# Designing an antibody Fv against a molybdopterin synthase subunit

The target is the molybdopterin synthase sulfur carrier subunit from unclassified Halobacteriales.

Target (residues unprefixed): MERTEQYRGISKRLAADYLENLGGERVDPDGDRVEGDGWAADLSEASANPAGAIELSEVTVTFEGEEAVLSPLIERFDRKAIRAGG

Starting Fv and first template (heavy chain H:, light chain L:, each numbered sequentially): VH: EVQLVESGGGLVQPGRSLRLSCAASGFTLSKDDMHWVRQAPGKGLEWVSGIDSVAGTTGYADSVKGRFTISRDNAKNSLYLQMNSLRAEDTALYYCAKEPLDFPESDGFFDVWGQGTMVTVSS VL: DIQMTQSPSSVSASVGDRVTITCRATQGVGSWVAWYQQKPGKAPKLLIYAATNLQSGVPSRFSGSGSGTDFTLTISSLQPEDFATYYCQQDYSYPLTFGGGTKVEIK

Folding the sequences together gives this model.
Amino acid sequence: MERTEQYRGISKRLAADYLENLGGERVDPDGDRVEGDGWAADLSEASANPAGAIELSEVTVTFEGEEAVLSPLIERFDRKAIRAGG
Amino acid sequence: EVQLVESGGGLVQPGRSLRLSCAASGFTLSKDDMHWVRQAPGKGLEWVSGIDSVAGTTGYADSVKGRFTISRDNAKNSLYLQMNSLRAEDTALYYCAKEPLDFPESDGFFDVWGQGTMVTVSS
Amino acid sequence: DIQMTQSPSSVSASVGDRVTITCRATQGVGSWVAWYQQKPGKAPKLLIYAATNLQSGVPSRFSGSGSGTDFTLTISSLQPEDFATYYCQQDYSYPLTFGGGTKVEIK
Repeated sequence: MERTEQYRGISKRLAADYLENLGGERVDPDGDRVEGDGWAADLSEASANPAGAIELSEVTVTFEGEEAVLSPLIERFDRKAIRAGG
Repeated sequence: EVQLVESGGGLVQPGRSLRLSCAASGFTLSKDDMHWVRQAPGKGLEWVSGIDSVAGTTGYADSVKGRFTISRDNAKNSLYLQMNSLRAEDTALYYCAKEPLDFPESDGFFDVWGQGTMVTVSS
Repeated sequence: DIQMTQSPSSVSASVGDRVTITCRATQGVGSWVAWYQQKPGKAPKLLIYAATNLQSGVPSRFSGSGSGTDFTLTISSLQPEDFATYYCQQDYSYPLTFGGGTKVEIK
């Protein structure tokens, strides 16, 4: 199973840090992939500029794993992202 | 044995500053989210501030935003609350509290509290 | 901000009574609610975490239920040592917030 989510107001580095905090391990030095027990996440970052005035970071996270593993992980990650920037 | 000990409270005049400390033992403070919670005499609990274990992201109650600053010193395993421009309504017992990360079984919620340190703001 | 409205503000009950305390969030918080017990002169003690889970060392007469916006703490058979004030708390989004508290008095 694969789920792709978008997060604004956090960096790729911070997102990877949160995923490690939730039991993952970085598998590359750039922090583009984090792997945990029964799940993996790929991360990319781009500027989001919907109004053209000020650029915001947007991180795309693609989660891989079974629904029973991903649902609680994504719930916790989403909560951390809300607190960090929203 | 996990323990939190607050200090630095006292009697202070309005408009002055005070710095609270919370010394942690039995765990590494930088690995958990940490919080300050206060309780005015005879009143309920009020969350004051929190600091995220990962990036040091901070949050504040509206009543203290711009006046209080939460921080930590990992080398001393300690949490701090810098309180500036103190007001009478800041009079309270200030608790330090620990929020564990224990995914997938449980994470969040304040499982360990200190005894509190009393701050009295009065002319 | 998410407000937690707790009721009743106080209850007077006899040993053996069933006591129910409710907490309502102004926005959905999933299961990110805890219940704390506080006795006079003491720090709060965690009773229930994630809305329904009993903290280690807490008697089984305490239970929690609910999700989303409506939450309940139940004491199935009140004991003399349960004289205390009880608080709910949302731990979902900043600012974190507590309910106003429920003082339980034993007759």

All structures and binding effects here are computed, not measured, and may be mistaken.

## Design 1

Q: Can H:F103V + L:D91G + L:L96Y out-bind the template?

A: No, it is predicted to fall far short. In the template, H:F103 in CDR-H3 rests against L22, P72, L73 and R76, while in CDR-L3, L:D91 forms salt bridges with R79 and R83, and L:L96 grazes R83. The variant cannot be placed reliably, and no single mutation can be blamed.

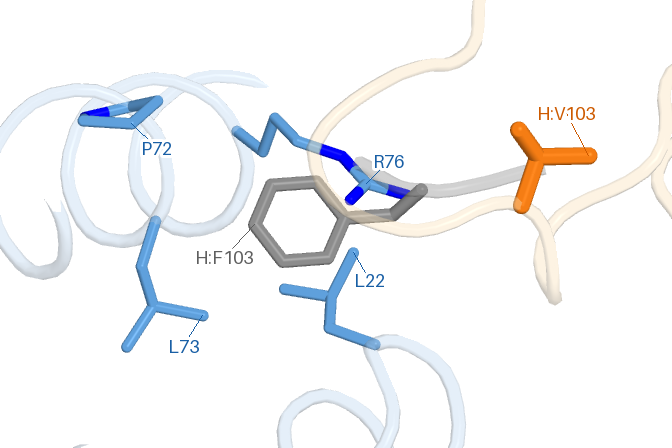
H:F103V beside L22, P72, L73 and R76, with the old side chain gray, the new one orange and target residues blue. The close-ups each come from a single predicted structure, whose polar contacts are dashed; the text goes by what most predictions agree on, which may be fewer bonds.

## Design 2

Q: Does H:F103V alone leave the target bound more firmly?

A: No, less firmly, by prediction. Valine gives up the ring's contacts with L22, P72 and L73 and only brushes R76. It is probably too short to cover this largely nonpolar helical patch.

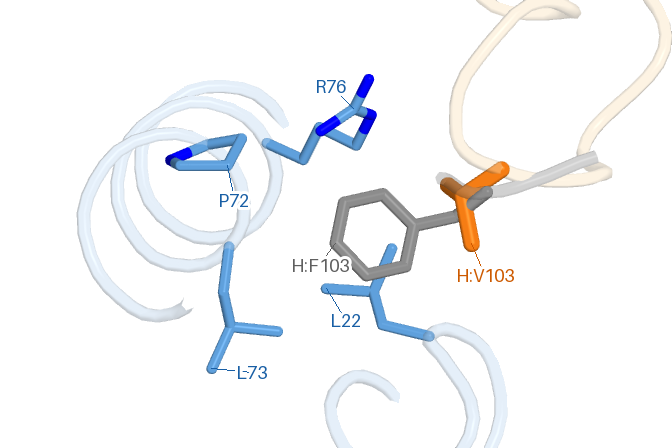
H:F103V with L22, P72, L73 and R76.

## Design 3

Q: How does L:D91S alter the interaction?

A: The predicted interaction is greatly diminished. Aspartate holds R79 and R83 through both salt bridges and backbone hydrogen bonds. No dependable structure emerges with serine, but losing the negative charge between these arginines is a likely cause.

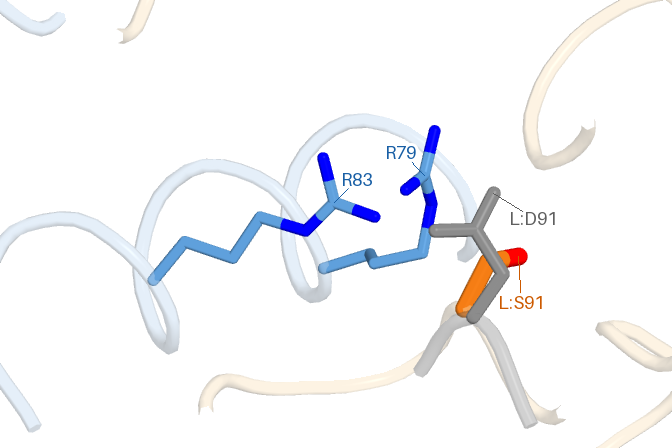
L:D91S with R79 and R83.

## Design 4

Q: Can H:E99F + L:Y94D beat the template?

A: No, its computed binding is far weaker. H:E99 in CDR-H3 pairs with R79 and R83, and L:Y94 in CDR-L3 lies against R83. The mutations remove that acid and that ring, and the model is too uncertain to show what replaces their contacts.

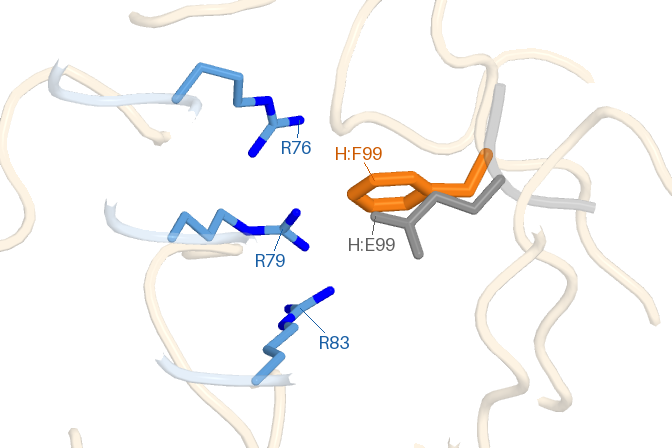
H:E99F with R76, R79 and R83.

## Design 5

Q: Would you expect a firmer hold from H:T57S + H:D107E + L:Y94D?

A: The predicted hold is much looser. In the template, H:T57 in CDR-H2 touches A84, H:D107 in CDR-H3 forms a salt bridge with R76, and L:Y94 meets R83. Losing the tyrosine is the most drastic change chemically, but without a trustworthy pose the cause stays open.

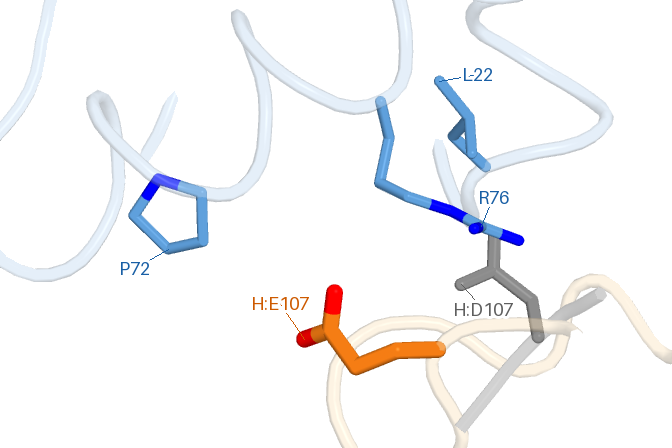
H:D107E with L22, P72 and R76.

## Design 6

Q: What does H:E99L do to the interaction?

A: It diminishes the modelled interaction. Uncharged leucine loses the salt bridges to R79 and R83 and finds no lasting partner. Nearby, H:L101 gains a backbone hydrogen bond to R79 but leaves N21, and H:F103 slips off P72 and L73. The glutamate may therefore also help position the loop.

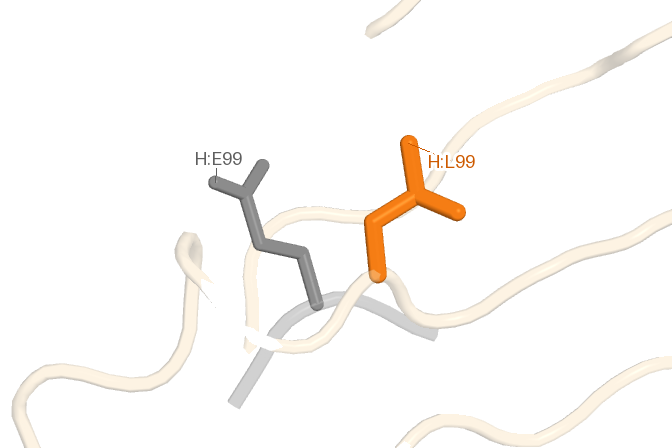
H:E99L, with the old binder laid onto the new pose and no target residue near enough to draw.

## Design 7

Q: Can H:T57I out-bind the template?

A: Yes, it is predicted to, and it becomes the template. Isoleucine touches A84 as threonine does, and a fully nonpolar side chain may suit that methyl group better. Yet H:D33 and H:E99 lose their salt bridges to R83, and H:D52 its packing against Y18, so the contacts do not clearly explain the gain.

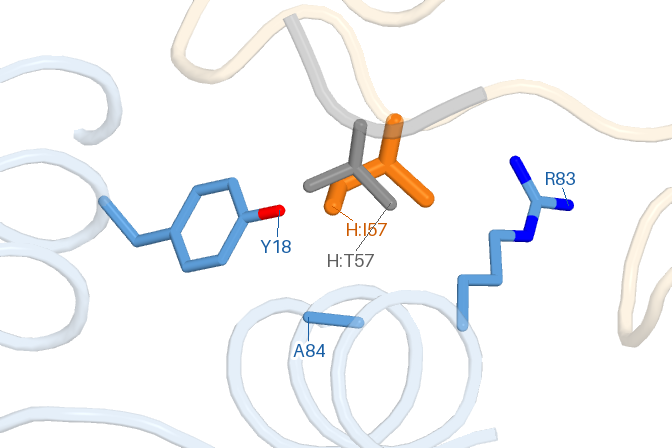
H:T57I with Y18, R83 and A84.

## Design 8

Q: Is the target held more firmly with H:V54R + H:F103L + L:D91N?

A: No, far less firmly, in the prediction. H:V54 in CDR-H2 normally sits against D17, Y18 and N21. This design puts a long cation there, shrinks the side chain facing L22 and L73, and neutralizes the acid serving R79 and R83. Its placement is unresolved, as is each mutation's share.

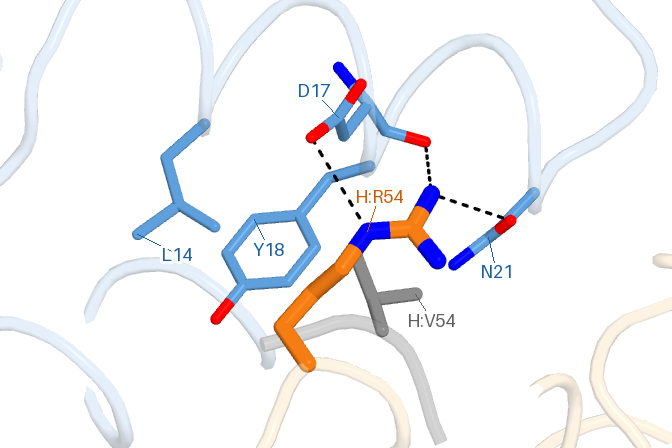
H:V54R with L14, D17, Y18 and N21.

## Design 9

Q: How does H:V54Y + H:F103D + H:D107W change the interaction?

A: Predicted binding drops sharply. H:Y54 keeps D17 and N21 but loses Y18, H:D103 abandons the nonpolar patch, and H:W107 only skims R76 and R79, with no salt bridge. H:E99 regains R83, while L:Y92 loses a backbone hydrogen bond to it. The ring and acid of CDR-H3 seem unable to trade places.

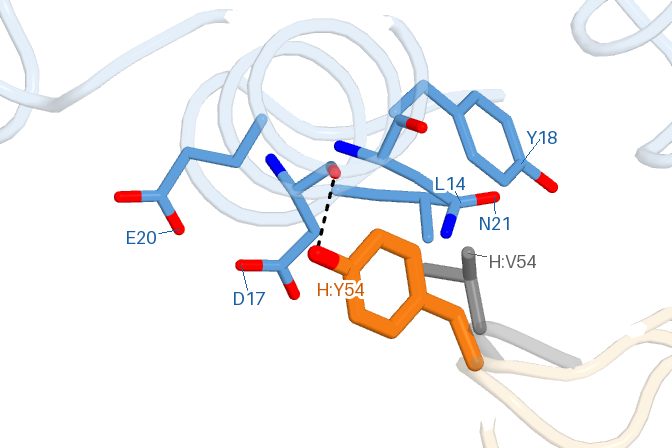
H:V54Y with L14, D17, Y18, E20 and N21.

## Design 10

Q: Can L:Y94D alone outdo the template?

A: No, it falls far short in the calculation. Aspartate replaces tyrosine's packing against R83 with a salt bridge. H:D52 regains packing with Y18, but hydrogen bonds from L:W32 to E75 and from the L:Y92 backbone to R83 disappear. The ring may seat the light chain in a way that another charge pair cannot.

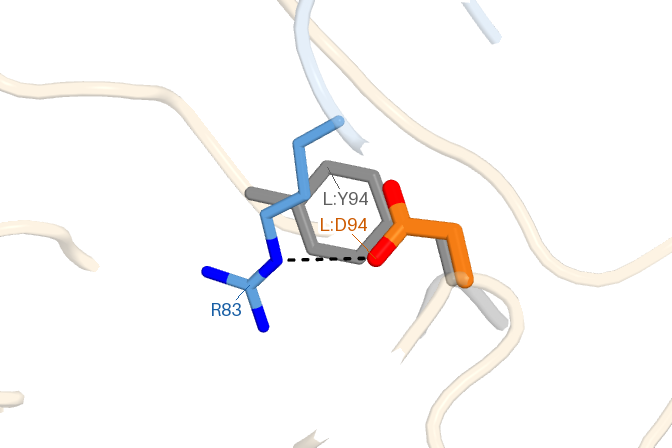
L:Y94D with R83.

## Design 11

Q: Does H:S106R + L:S93L leave the target more firmly bound?

A: Yes, more firmly, as modelled, and both mutations join the template. In CDR-L3, L:S93 merely grazes R83, whereas leucine settles against I82. L:Y92 also gains packing with R79, and H:D52 with Y18. Position H:106 in CDR-H3 has no stable target contact before or after. The nonpolar pairing with I82 is a plausible explanation, though neither mutation is tested alone.

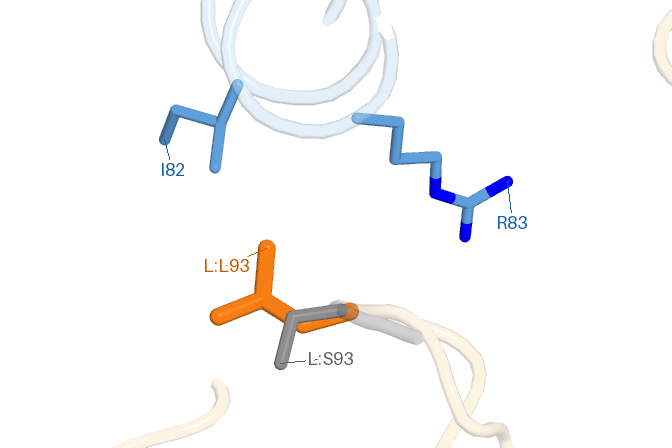
L:S93L with I82 and R83.

## Design 12

Q: What is the effect of H:I57T + H:L101F + L:D91E?

A: The computed interaction is much diminished. H:F101 in CDR-H3 presses against N21, L22 and K80, where leucine has only glancing contacts, and H:D52 gains a salt bridge to K80. However, H:T57 loosens from A84, L:Y92 leaves R79, and L:E91 keeps its backbone hydrogen bonds without the salt bridges to R79 and R83. Length, as well as charge, probably matters at L:91.

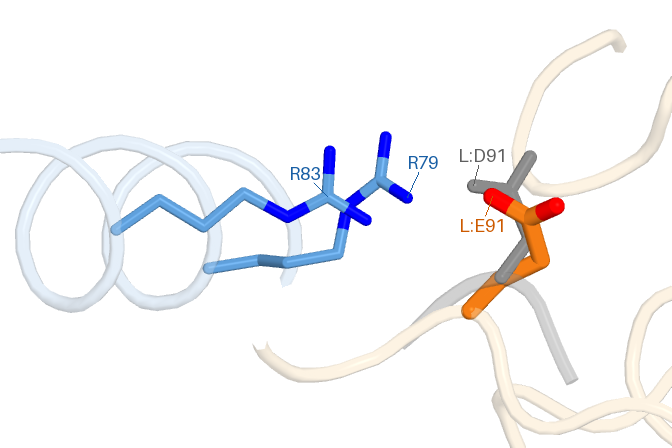
L:D91E with R79 and R83.

## Design 13

Q: Can H:D33W + H:L101Y out-bind the template?

A: No, it is expected to trail far behind. In CDR-H1, H:W33 exchanges a salt bridge with K80 for packing against Y18, K80 and R83. H:Y101 adds closer contact with N21, L22 and K80, while H:E99 pairs with R83 and H:D107 with R79. These gains do not explain the result; perhaps crowding K80 with rings while removing its partner is costly.

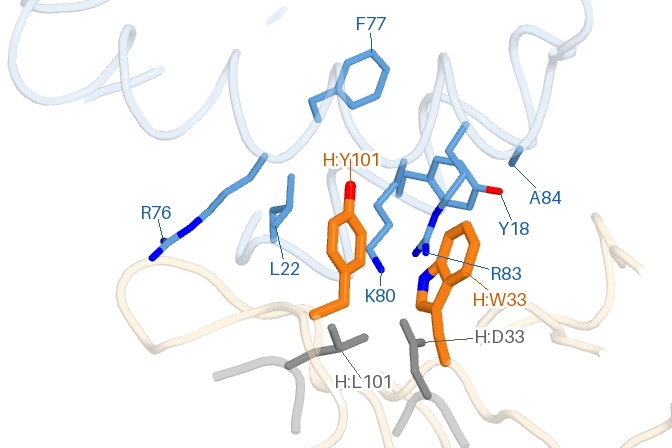
H:L101Y + H:D33W with Y18, L22, R76, K80 and R83.

## Design 14

Q: Would H:F103Y + L:Y94R hold the target more firmly?

A: No, the predicted hold is far weaker. H:Y103 gains a hydrogen bond to the L73 backbone but loses P72. L:R94 puts a positive charge beside R83, and packing of L:W32 with E75 and L:Y92 with R79 is lost. Repulsion is a reasonable suspect, though not isolated here.

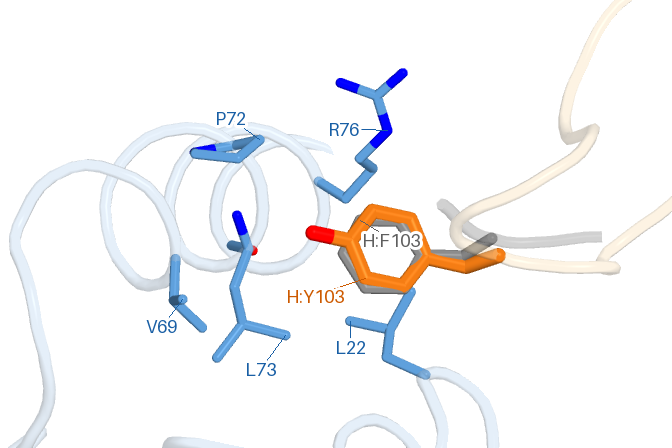
H:F103Y with L22, V69, P72, L73 and R76.

## Design 15

Q: How does H:F103Y + H:D107E + L:Y94P alter the interaction?

A: It is strongly diminished in the model. H:Y103 again trades P72 for a hydrogen bond to the L73 backbone. H:E107 still pairs with R76, L:P94 still touches R83, and H:D52 gains a salt bridge to K80, so the contacts explain little. Proline might strain CDR-L3, or the added hydroxyl might suit the nonpolar patch poorly.

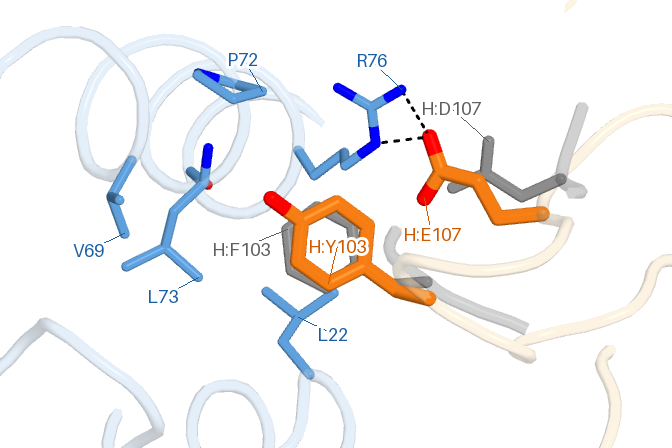
H:F103Y + H:D107E with L22, V69, P72, L73 and R76.

## Design 16

Q: Can H:D52E + H:S53N + L:Q55H beat the template?

A: Yes, by prediction, and all three mutations enter the template. In CDR-H2, H:E52 keeps the contacts with Y18 and adds packing and a salt bridge with K80. H:N53 hydrogen-bonds to N21, which serine scarcely reaches. H:V54 and H:I57 gain L14, although H:V54 leaves N21 and L:W32 loses packing with E75. Position L:55 in CDR-L2 has no persistent target contact either way. Longer reach in CDR-H2 may be responsible, but the credit cannot be divided.

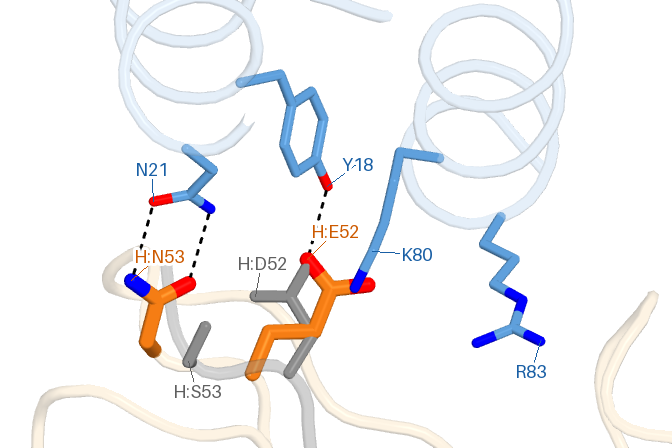
H:D52E + H:S53N with Y18, N21, K80 and R83.

## Design 17

Q: Does H:E52K + H:V54N leave the target bound more firmly?

A: No, far less firmly, as computed. Lysine reverses the charge facing K80, and asparagine puts a polar group where valine lies against L14, D17 and Y18. With no reliable structure, repulsion and lost packing remain inferences.

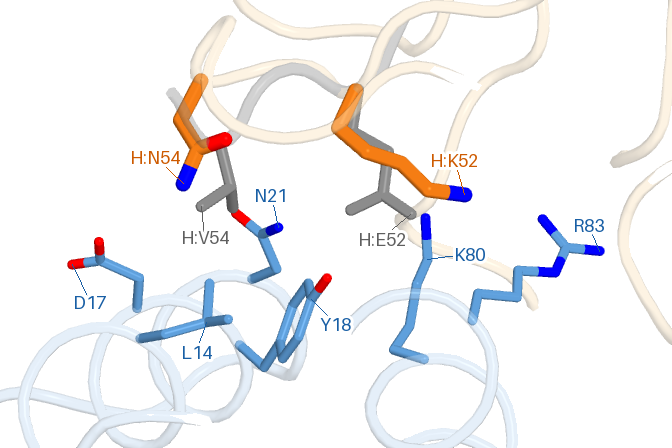
H:E52K + H:V54N laid onto the earlier design's pose, with L14, D17, Y18, N21, K80 and R83.

## What this target wants

The best design is Design 16, predicted to bind far better than the start: VH: EVQLVESGGGLVQPGRSLRLSCAASGFTLSKDDMHWVRQAPGKGLEWVSGIENVAGITGYADSVKGRFTISRDNAKNSLYLQMNSLRAEDTALYYCAKEPLDFPERDGFFDVWGQGTMVTVSS VL: DIQMTQSPSSVSASVGDRVTITCRATQGVGSWVAWYQQKPGKAPKLLIYAATNLHSGVPSRFSGSGSGTDFTLTISSLQPEDFATYYCQQDYLYPLTFGGGTKVEIK

It carries H:D52E + H:S53N + H:T57I + H:S106R + L:Q55H + L:S93L.

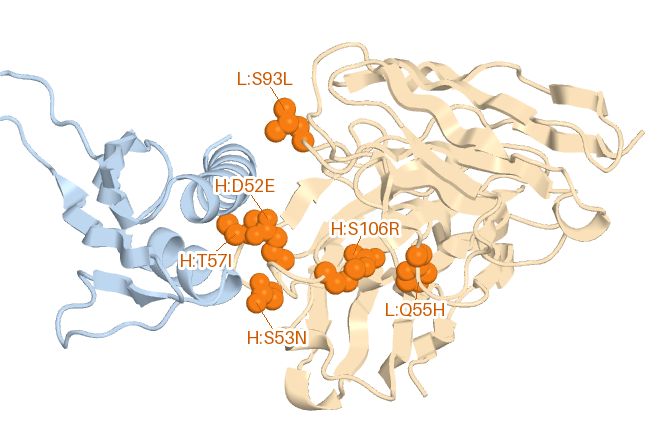
The final complex, with the target pale blue, the binder pale orange and side chains that differ from the start as orange spheres.

The predictions favor well-placed acids facing the target's basic helical surface: L:D91 for R79 and R83, H:E99 for R79, H:D107 for R76, and H:D33 and H:E52 for K80. They also favor rings at H:F103, against L22, P72 and L73, and at L:Y94, against R83. Among these, single mutations support L:D91, H:E99, H:F103 and L:Y94 most directly.

Around this core, the favored design places nonpolar H:V54, H:I57 and L:L93 against L14, A84 and I82. Hydrogen bonds link H:E52 to Y18, H:N53 to N21 and L:W32 to E75, while the rings of L:W32 and L:Y92 lie against R79.

The predictions argue against neutralizing the core acids, shrinking H:F103 or replacing L:Y94, even to gain a salt bridge. More tentatively, they disfavor lengthening L:D91, crowding K80 with rings, and placing positive charges beside K80 or R83.